The target is a cupin domain protein from the Terrabacteria group. The site lies across several strands and their neighboring loops, where hydrophobic side chains are bordered by acidic ones.

Target: MRYRRKGSIMRYIHGNPNAELWENLVEEDSLTVTHLVIPAGEDIPEHFAKADVVVVPVKGKVDFIDTKADTSEPIEPGDIVRMVPGEHHALHAIEDAELMVVKSQLRP

Starting nanobody: QLQLVESGGGLVQAGGSMRLSCAASGTISSLVIGWHRQAPGKQRELVAKIYGTVAGYDDSVKGRFTISRDNTKNTVYLQMNSLKVEDTAVYYCAAAEFMKDRYDYWGQGTQVTVSS

Co-folded model of the target and the binder:
């Protein structure tokens, strides 16, 4: 075990559907993956990230809200949302929902 | 700088109730607010957290404690019901940026003592 190739070994990570609010599945300087668990009818208020973001619904249905344009789009498994740094957004869970939020520093 | 001030602690009998308040010196609507506690000789532990309308709880307090917020007063509350002697601790209010595991702002703490 001393000579295993660290950093080259693939990691298999399973999100906990009973996580409270969120859990960070990957937390590295250049990459984070956060698992959100949002009960039906609950909201994540307006915020933005300073990173490039991909949001991947994995269960349920969420209104993904562009708070600057005052528009929204329902998203569900099979959809993604791609955001550049600074895009303000909010979420409203239409049904019990789970999402993966991938943040990466793609630019300096 | 954001300042957090806890209040509402004290002595209460087991089975009783108590409400803690965390008053912030500025806007906290975009922050995660967590209540932590530290019993003598133990490590500090997260008890409850809230972001937006979504709240999370440690298993030891589920069904007994409720976290809530009043954004017009920049205040977060912890309602503690069915208190047990093991809930005795210093309770701290703390704030973090959303989806960070690090709380950057801390209050001074308020003592809660549950007597049998």

Every structure here is modelled, and every verdict on binding comes from a prediction rather than a measurement. Numbering is sequential along each chain, not by an antibody scheme.

At the start, the binder's CDR2 lies along target Glu20 to Trp22 and Glu42 to Pro45, while CDR3 reaches toward target Thr34, Leu36 and Val101. Changes are always in the binder, made on the best design so far.

## Round 1: T53S/M99Q

Thr53 in CDR2 hydrogen-bonds to target Glu42 and the Asp43 backbone; Met99 in CDR3 rests against target Thr34, Leu36, Val101 and Lys103. The T53S/M99Q variant is predicted to bind less tightly than the start, and is dropped. No reliable pose emerges, but glutamine may be too polar for methionine's seat.

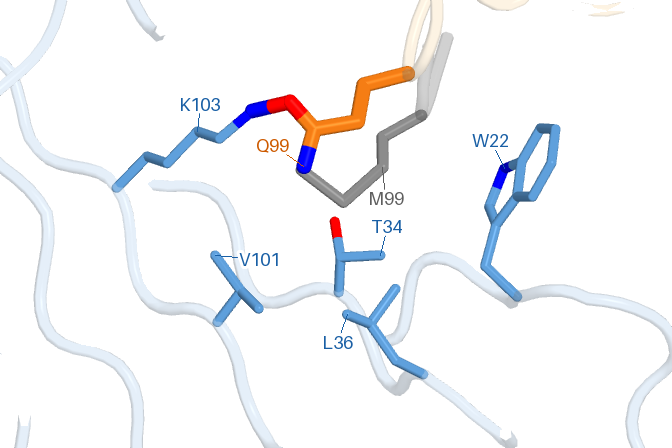
M99Q, old side chain gray and new orange, with target Trp22, Thr34, Leu36, Val101 and Lys103 in blue. In every panel, a dashed line is a polar contact in that particular model; the description keeps to bonds found in a majority of the models.

## Round 2: Y51F/A96G

Tyr51 in CDR2 lies on target Ile44 and Pro45; Ala96 in CDR3 has no steady partner. Y51F/A96G seems to help predicted binding and is kept. Phe51 holds the same contacts, and Gly96 adds none. That nonpolar patch may prefer a ring without a hydroxyl, or glycine may let CDR3 settle; the two cannot be separated here.

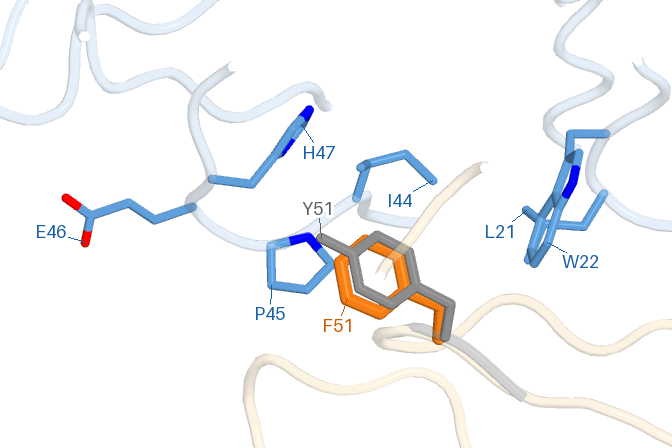
Y51F beside target Ile44, Pro45 and His47.

## Round 3: T53N/M99A

Thr53 bonds to target Glu42 and Asp43, and Met99 covers target Thr34, Leu36 and Val101. Introducing T53N/M99A produces a predicted loss in binding, so it is discarded. Both new residues merely graze the target, and binder Lys49 and Tyr57 lose their hydrogen bonds to target Glu20. Alanine probably leaves methionine's space unfilled.

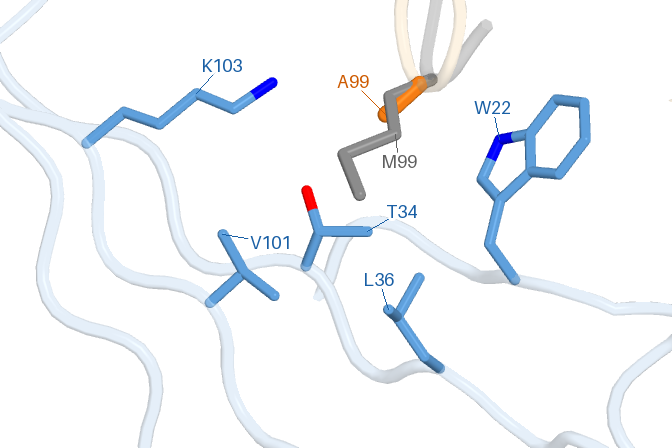
M99A facing target Thr34, Leu36 and Val101.

## Round 4: F98H/K100W

In CDR3, Phe98 sits among target Trp22, Leu36, Ile44 and His47, while Lys100 just brushes that tryptophan. The F98H/K100W variant is expected to bind less avidly and is set aside. Its placement is uncertain, though a smaller, more polar ring plausibly suits those largely hydrophobic neighbors less well.

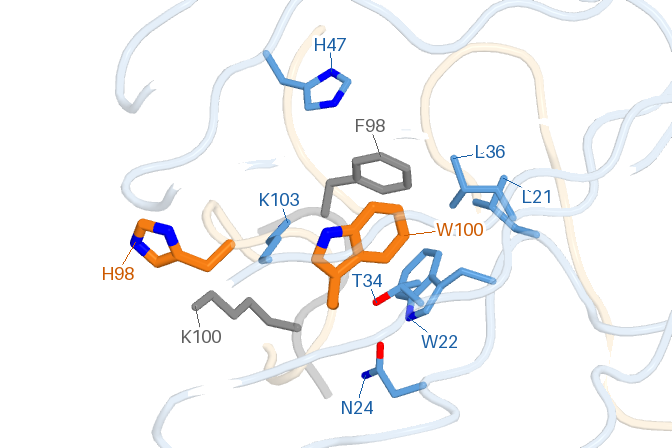
F98H/K100W laid onto the earlier design's pose, near target Trp22, Asn24, Leu36 and His47.

## Round 5: G56Y/M99T

Gly56 in CDR2 skims target Glu20; Met99 lies on target Thr34, Leu36 and Val101. If G56Y/M99T is made, predicted binding is poorer, so neither change stays. There is no dependable pose to inspect. Threonine may be too short, or tyrosine too bulky for a glycine position.

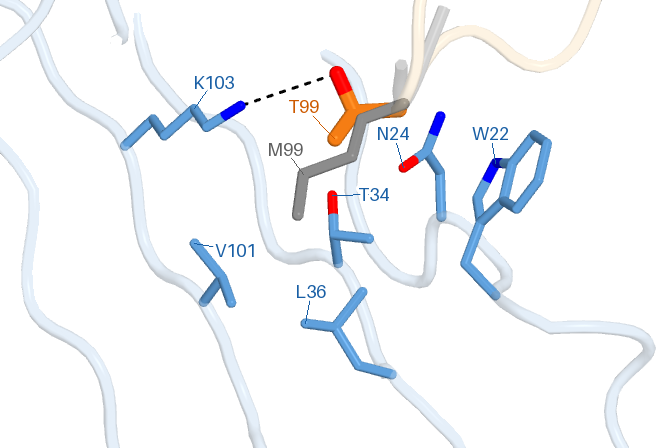
M99T with target Asn24, Thr34, Leu36 and Val101.

## Round 6: S29T/R102D

Ser29 in CDR1 hardly reaches target Pro45, and Arg102 in CDR3 makes no lasting contact. With S29T/R102D, affinity is predicted to increase, and both are carried forward. Neither new residue gains a contact, but binder Asp101 adds a hydrogen bond to target Trp22. The benefit may be indirect, through a shift in CDR3.

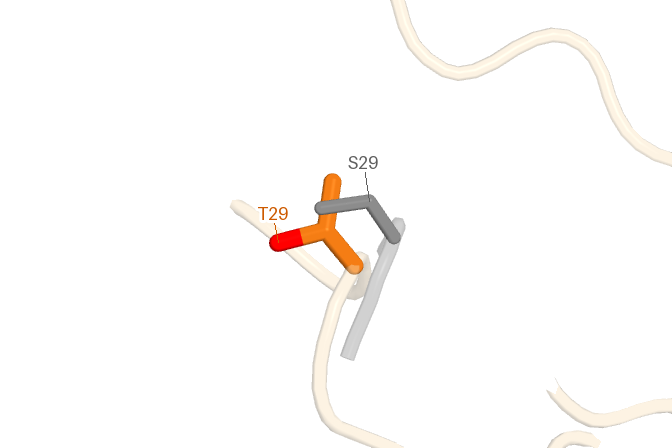
S29T, with no target residue near enough to draw.

## Round 7: K49I/V54N

In CDR2, Lys49 hydrogen-bonds to the backbone of target Glu20 and Trp22 and leans on the latter; Val54 meets target Leu21 and Glu42. The K49I/V54N variant is predicted to bind far less tightly and is rejected.

Ile49 still touches target Trp22, but its side chain cannot donate hydrogen bonds, and binder Asp101 also loses its bond to that tryptophan. Asn54 keeps valine's contacts and adds a bond to the target Asp43 backbone, so losing the lysine looks the likelier cause.

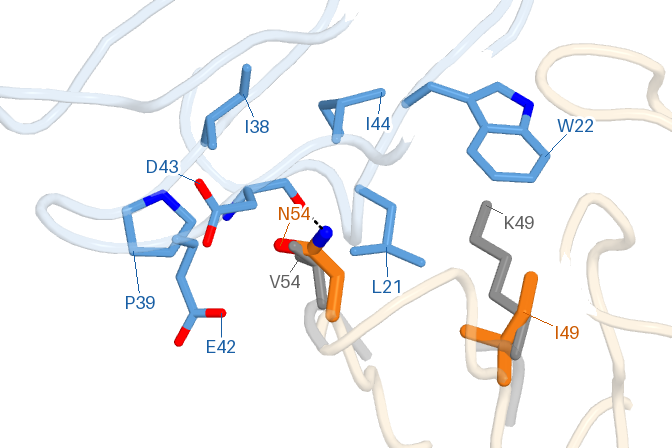
K49I/V54N near target Leu21, Trp22, Glu42 and Asp43.

## Round 8: T29S/M99Q

Thr29 grazes target Pro45; Met99, besides its usual packing, bonds through its backbone to target Asn24. T29S/M99Q seems to hurt predicted binding badly and is dropped. No pose is convincing, but since position 29 is so peripheral, suspicion falls on the glutamine.

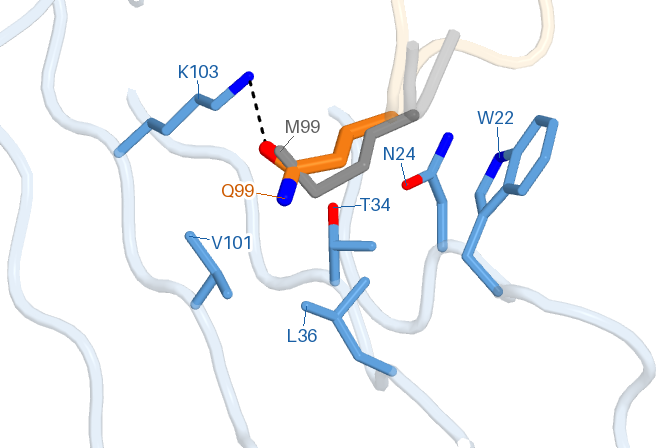
M99Q amid target Asn24, Thr34, Leu36 and Val101.

## Round 9: I33M/F51Y

Ile33 in CDR1 has no steady target contact, while Phe51 covers target Ile44 and Pro45. Introducing I33M/F51Y produces a computed loss in binding, and the best design so far stands. Contacts at both positions are unchanged and do not explain it. A preference for phenylalanine would fit round 2, although each comparison includes a second change.

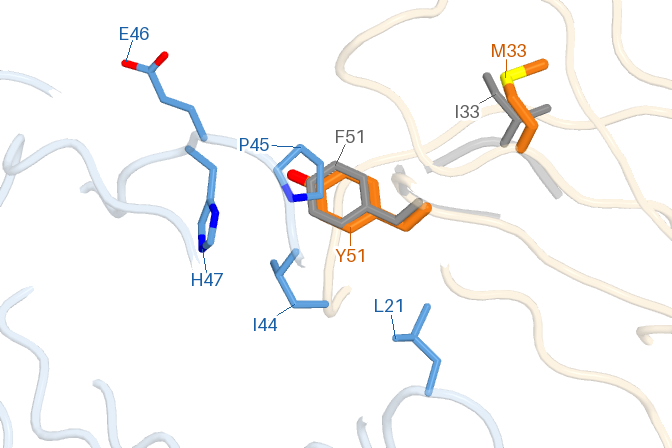
I33M/F51Y with target Ile44, Pro45 and His47.

## Round 10: V54N/M99W

Val54 rests on target Leu21 and Glu42, and Met99 on target Thr34, Leu36 and Val101. The V54N/M99W variant is expected to bind much less avidly and is discarded. It cannot be placed with confidence. Asn54 is accommodated in round 7, which suggests that the large, rigid tryptophan is the difficulty.

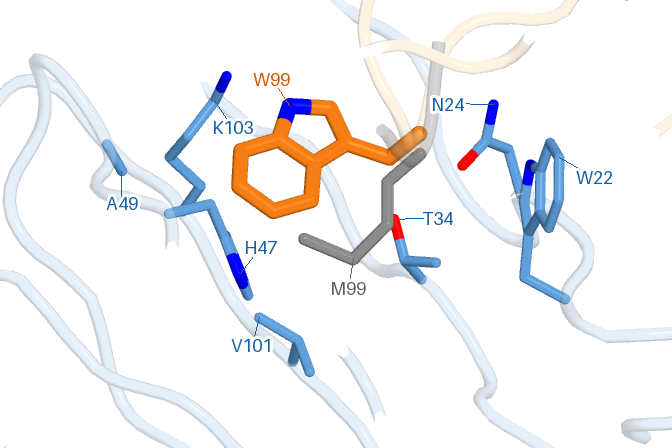
M99W among target Trp22, Thr34, His47, Val101 and Lys103.

## Round 11: F51L/T53E

Phe51 lies against target Ile44 and Pro45, and Thr53 hydrogen-bonds to target Glu42. If F51L/T53E is made, modelled binding is far poorer, so it is not adopted. Without a trustworthy pose I can only infer that leucine lacks the ring's flat surface, or that target Glu42 and Asp43 repel the glutamate.

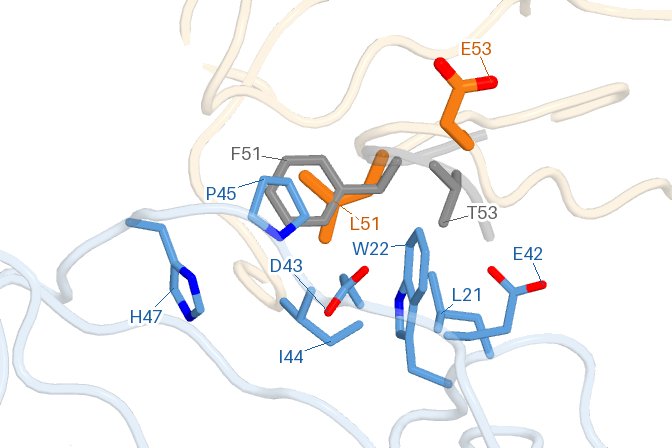
F51L/T53E beside target Glu42, Asp43, Ile44 and Pro45.

## Round 12: F98M/D101E

Phe98 contacts target Trp22, Leu36, Ile44 and His47; Asp101 hydrogen-bonds to target Trp22 and Asn24, close to the like charge of Glu27. With F98M/D101E, predicted affinity falls sharply, and the pair is dropped. The pose is unresolved. Methionine may fill the ring's space poorly, and the longer glutamate may overshoot aspartate's partners.

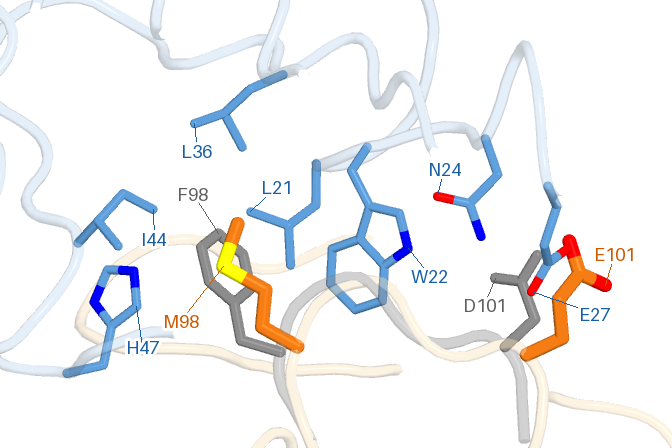
F98M/D101E with target Trp22, Asn24, Glu27, Leu36 and Ile44.

## Round 13: V54R/K100R

Val54 touches target Leu21 and Glu42; Lys100 only skims target Trp22 and Asn24. The V54R/K100R variant is predicted to bind less tightly, so it is set aside.

Arg54 retains the packing, forms a salt bridge with target Glu42 and bonds to the target Val37 backbone, while binder Glu97 pairs with target Lys50. However, binder Lys49, Thr53 and Asp101 lose hydrogen bonds to target Glu20, Glu42 and Trp22, respectively. The new ion pairs apparently do not repay that disturbance.

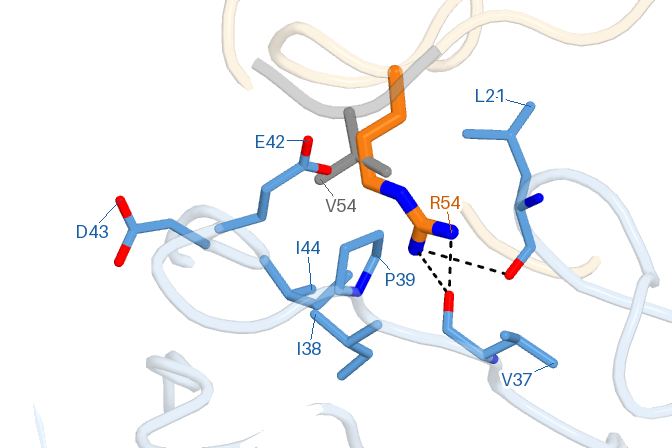
V54R near target Leu21, Val37 and Glu42.

## Round 14: S30D/L31Y

Neither Ser30 nor Leu31, both in CDR1, holds a steady target contact. S30D/L31Y seems to help predicted binding and joins the best design so far. The new residues make no steady contact either, and binder Thr53 loses its hydrogen bond to target Glu42. The contacts leave this gain unexplained.

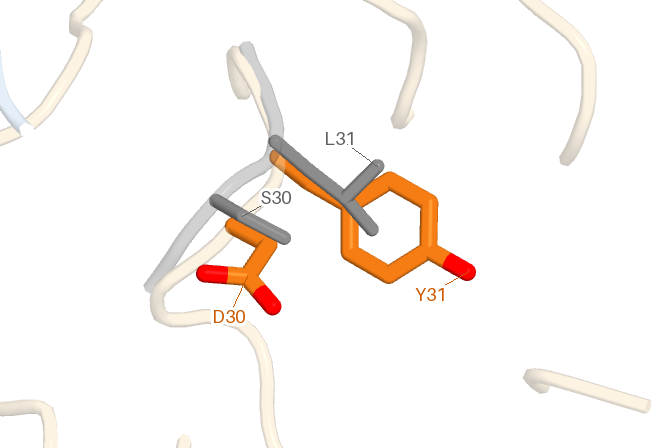
S30D/L31Y, with no target residue within drawing range.

## Round 15: G56R/Y57M

In CDR2, Gly56 brushes target Glu20, to which the backbone of Tyr57 hydrogen-bonds. Introducing G56R/Y57M produces a predicted loss in binding, and neither is kept.

Arg56 lies against target Glu20 and Pro39 and forms salt bridges with target Glu20 and Glu42. But Met57 lacks the backbone bond, and binder Phe51 comes off target Ile44. Again, added charge pairing may cost more in fit than it returns.

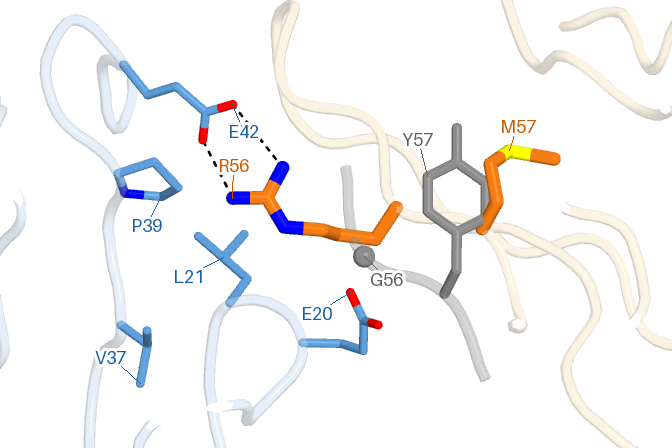
G56R/Y57M beside target Glu20, Pro39 and Glu42.

## Round 16: Y57D/F98L

Tyr57 makes its backbone bond to target Glu20, and Phe98 nestles among target Trp22, Leu36, Ile44 and His47. The Y57D/F98L variant is expected to bind far less avidly and is rejected. No clear pose results. Leucine may not span the ring's partners, and aspartate would bring negative charge near target Glu20.

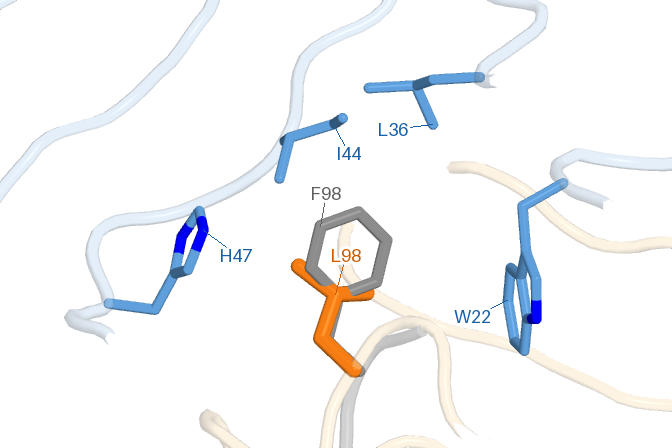
F98L among target Trp22, Leu36, Ile44 and His47.

## Round 17: T53S/M99Q

Thr53 now only grazes target Glu42, while Met99 still covers target Thr34, Leu36 and Val101. If T53S/M99Q is made on this background, predicted binding is much poorer, and it is dropped.

Ser53 is as marginal as threonine. Gln99 keeps the backbone bond to target Asn24 and adds a hydrogen bond to target Lys103, but leaves Val101; binder Tyr57 also loses its bond to target Glu20. A polar contact seems a poor substitute for hydrophobic packing here.

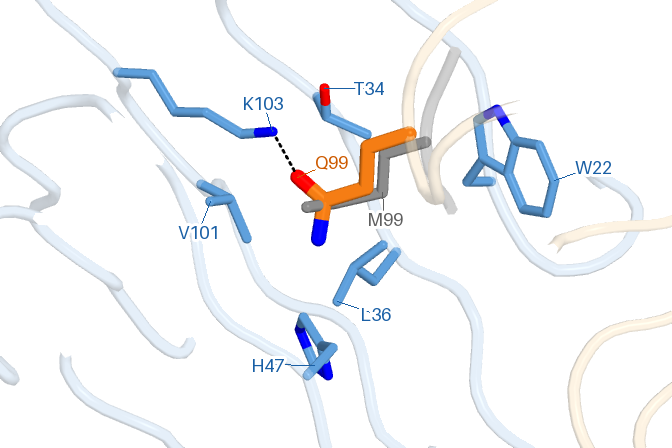
M99Q with target Thr34, Leu36, Val101 and Lys103.

## Round 18: F51L/T53Y

Phe51 sits on target Ile44 and Pro45, with Thr53 at the edge of target Glu42. With F51L/T53Y, affinity is expected to drop steeply, so both are discarded. The model finds no settled pose. Leu51 is shared with round 11, hinting that the ring matters, though Tyr53 could also crowd the interface.

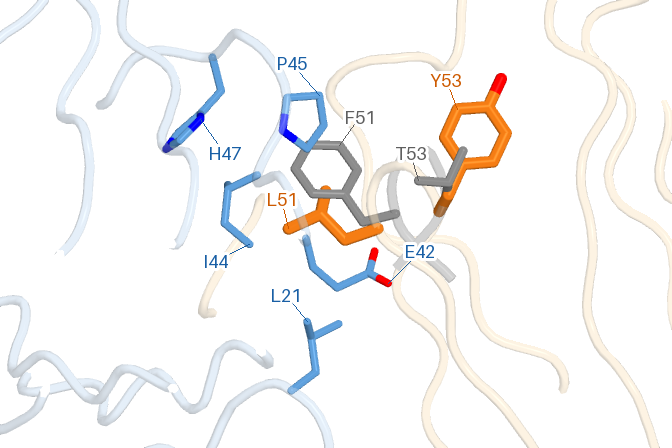
F51L/T53Y near target Glu42, Ile44 and Pro45.

## Round 19: M99L/K100V

Met99 spans target Thr34, Leu36 and Val101 and bonds to target Asn24; Lys100 lightly touches target Trp22 and Asn24. The M99L/K100V variant is predicted to bind much less tightly and is not kept.

Leu99 meets target Trp22, Thr34 and Val101 but loses the backbone bond, and Val100 has no steady partner. Neither Leu99 nor binder Phe98 now packs against target Leu36, and binder Tyr57 loses its bond to target Glu20. Hydrophobicity alone seems insufficient; methionine's unbranched shape probably matters too.

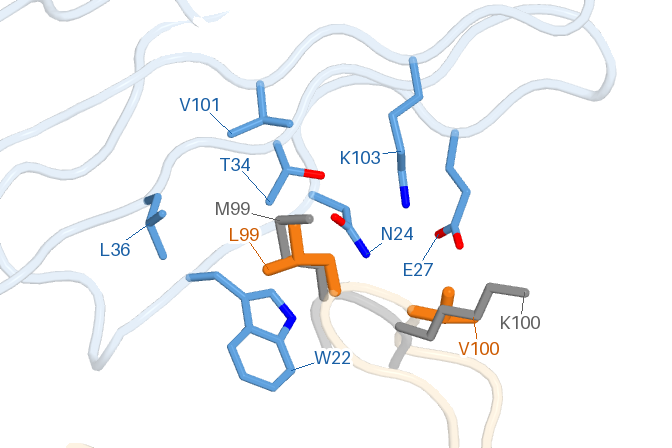
M99L/K100V with target Trp22, Asn24, Thr34, Leu36 and Val101.

## The resulting design

The best design overall comes from round 14 and carries S29T/S30D/L31Y/Y51F/A96G/R102D. It is predicted to bind far better than the start, with moderate confidence in the modelled interface.

Final nanobody: QLQLVESGGGLVQAGGSMRLSCAASGTITDYVIGWHRQAPGKQRELVAKIFGTVAGYDDSVKGRFTISRDNTKNTVYLQMNSLKVEDTAVYYCAAGEFMKDDYDYWGQGTQVTVSS

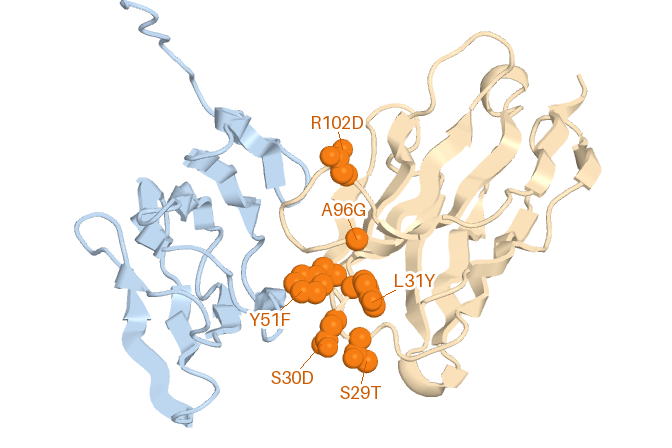
The final complex, target pale blue and binder pale orange, with side chains that differ from the start as orange spheres.

## What this target wants

The predictions favor a closely fitted hydrophobic center on the binder: an aromatic Phe98 among target Trp22, Leu36, Ile44 and His47, a flexible Met99 across target Thr34, Leu36 and Val101, and a nonpolar Phe51 ring on target Ile44 and Pro45. Binder Val32 adds packing on target Trp22, as does binder Val54 on target Leu21 and Glu42.

Around this, they favor well-placed polar groups. Binder Lys49 donates hydrogen bonds to the target backbone at Glu20 and Trp22. The binder's Tyr57 backbone and framework Lys62 also hold target Glu20, the latter by a salt bridge, and binder Asp101 bonds to target Trp22 and Asn24.

Changes come in pairs throughout, so individual preferences remain inferences. Still, the predicted gains all preserve this center and mostly alter residues with little target contact. The predictions argue against replacing binder Lys49, Phe98 or Met99, removing the ring at binder position 51, or adding CDR2 arginines whose salt bridges come at the expense of existing hydrogen bonds.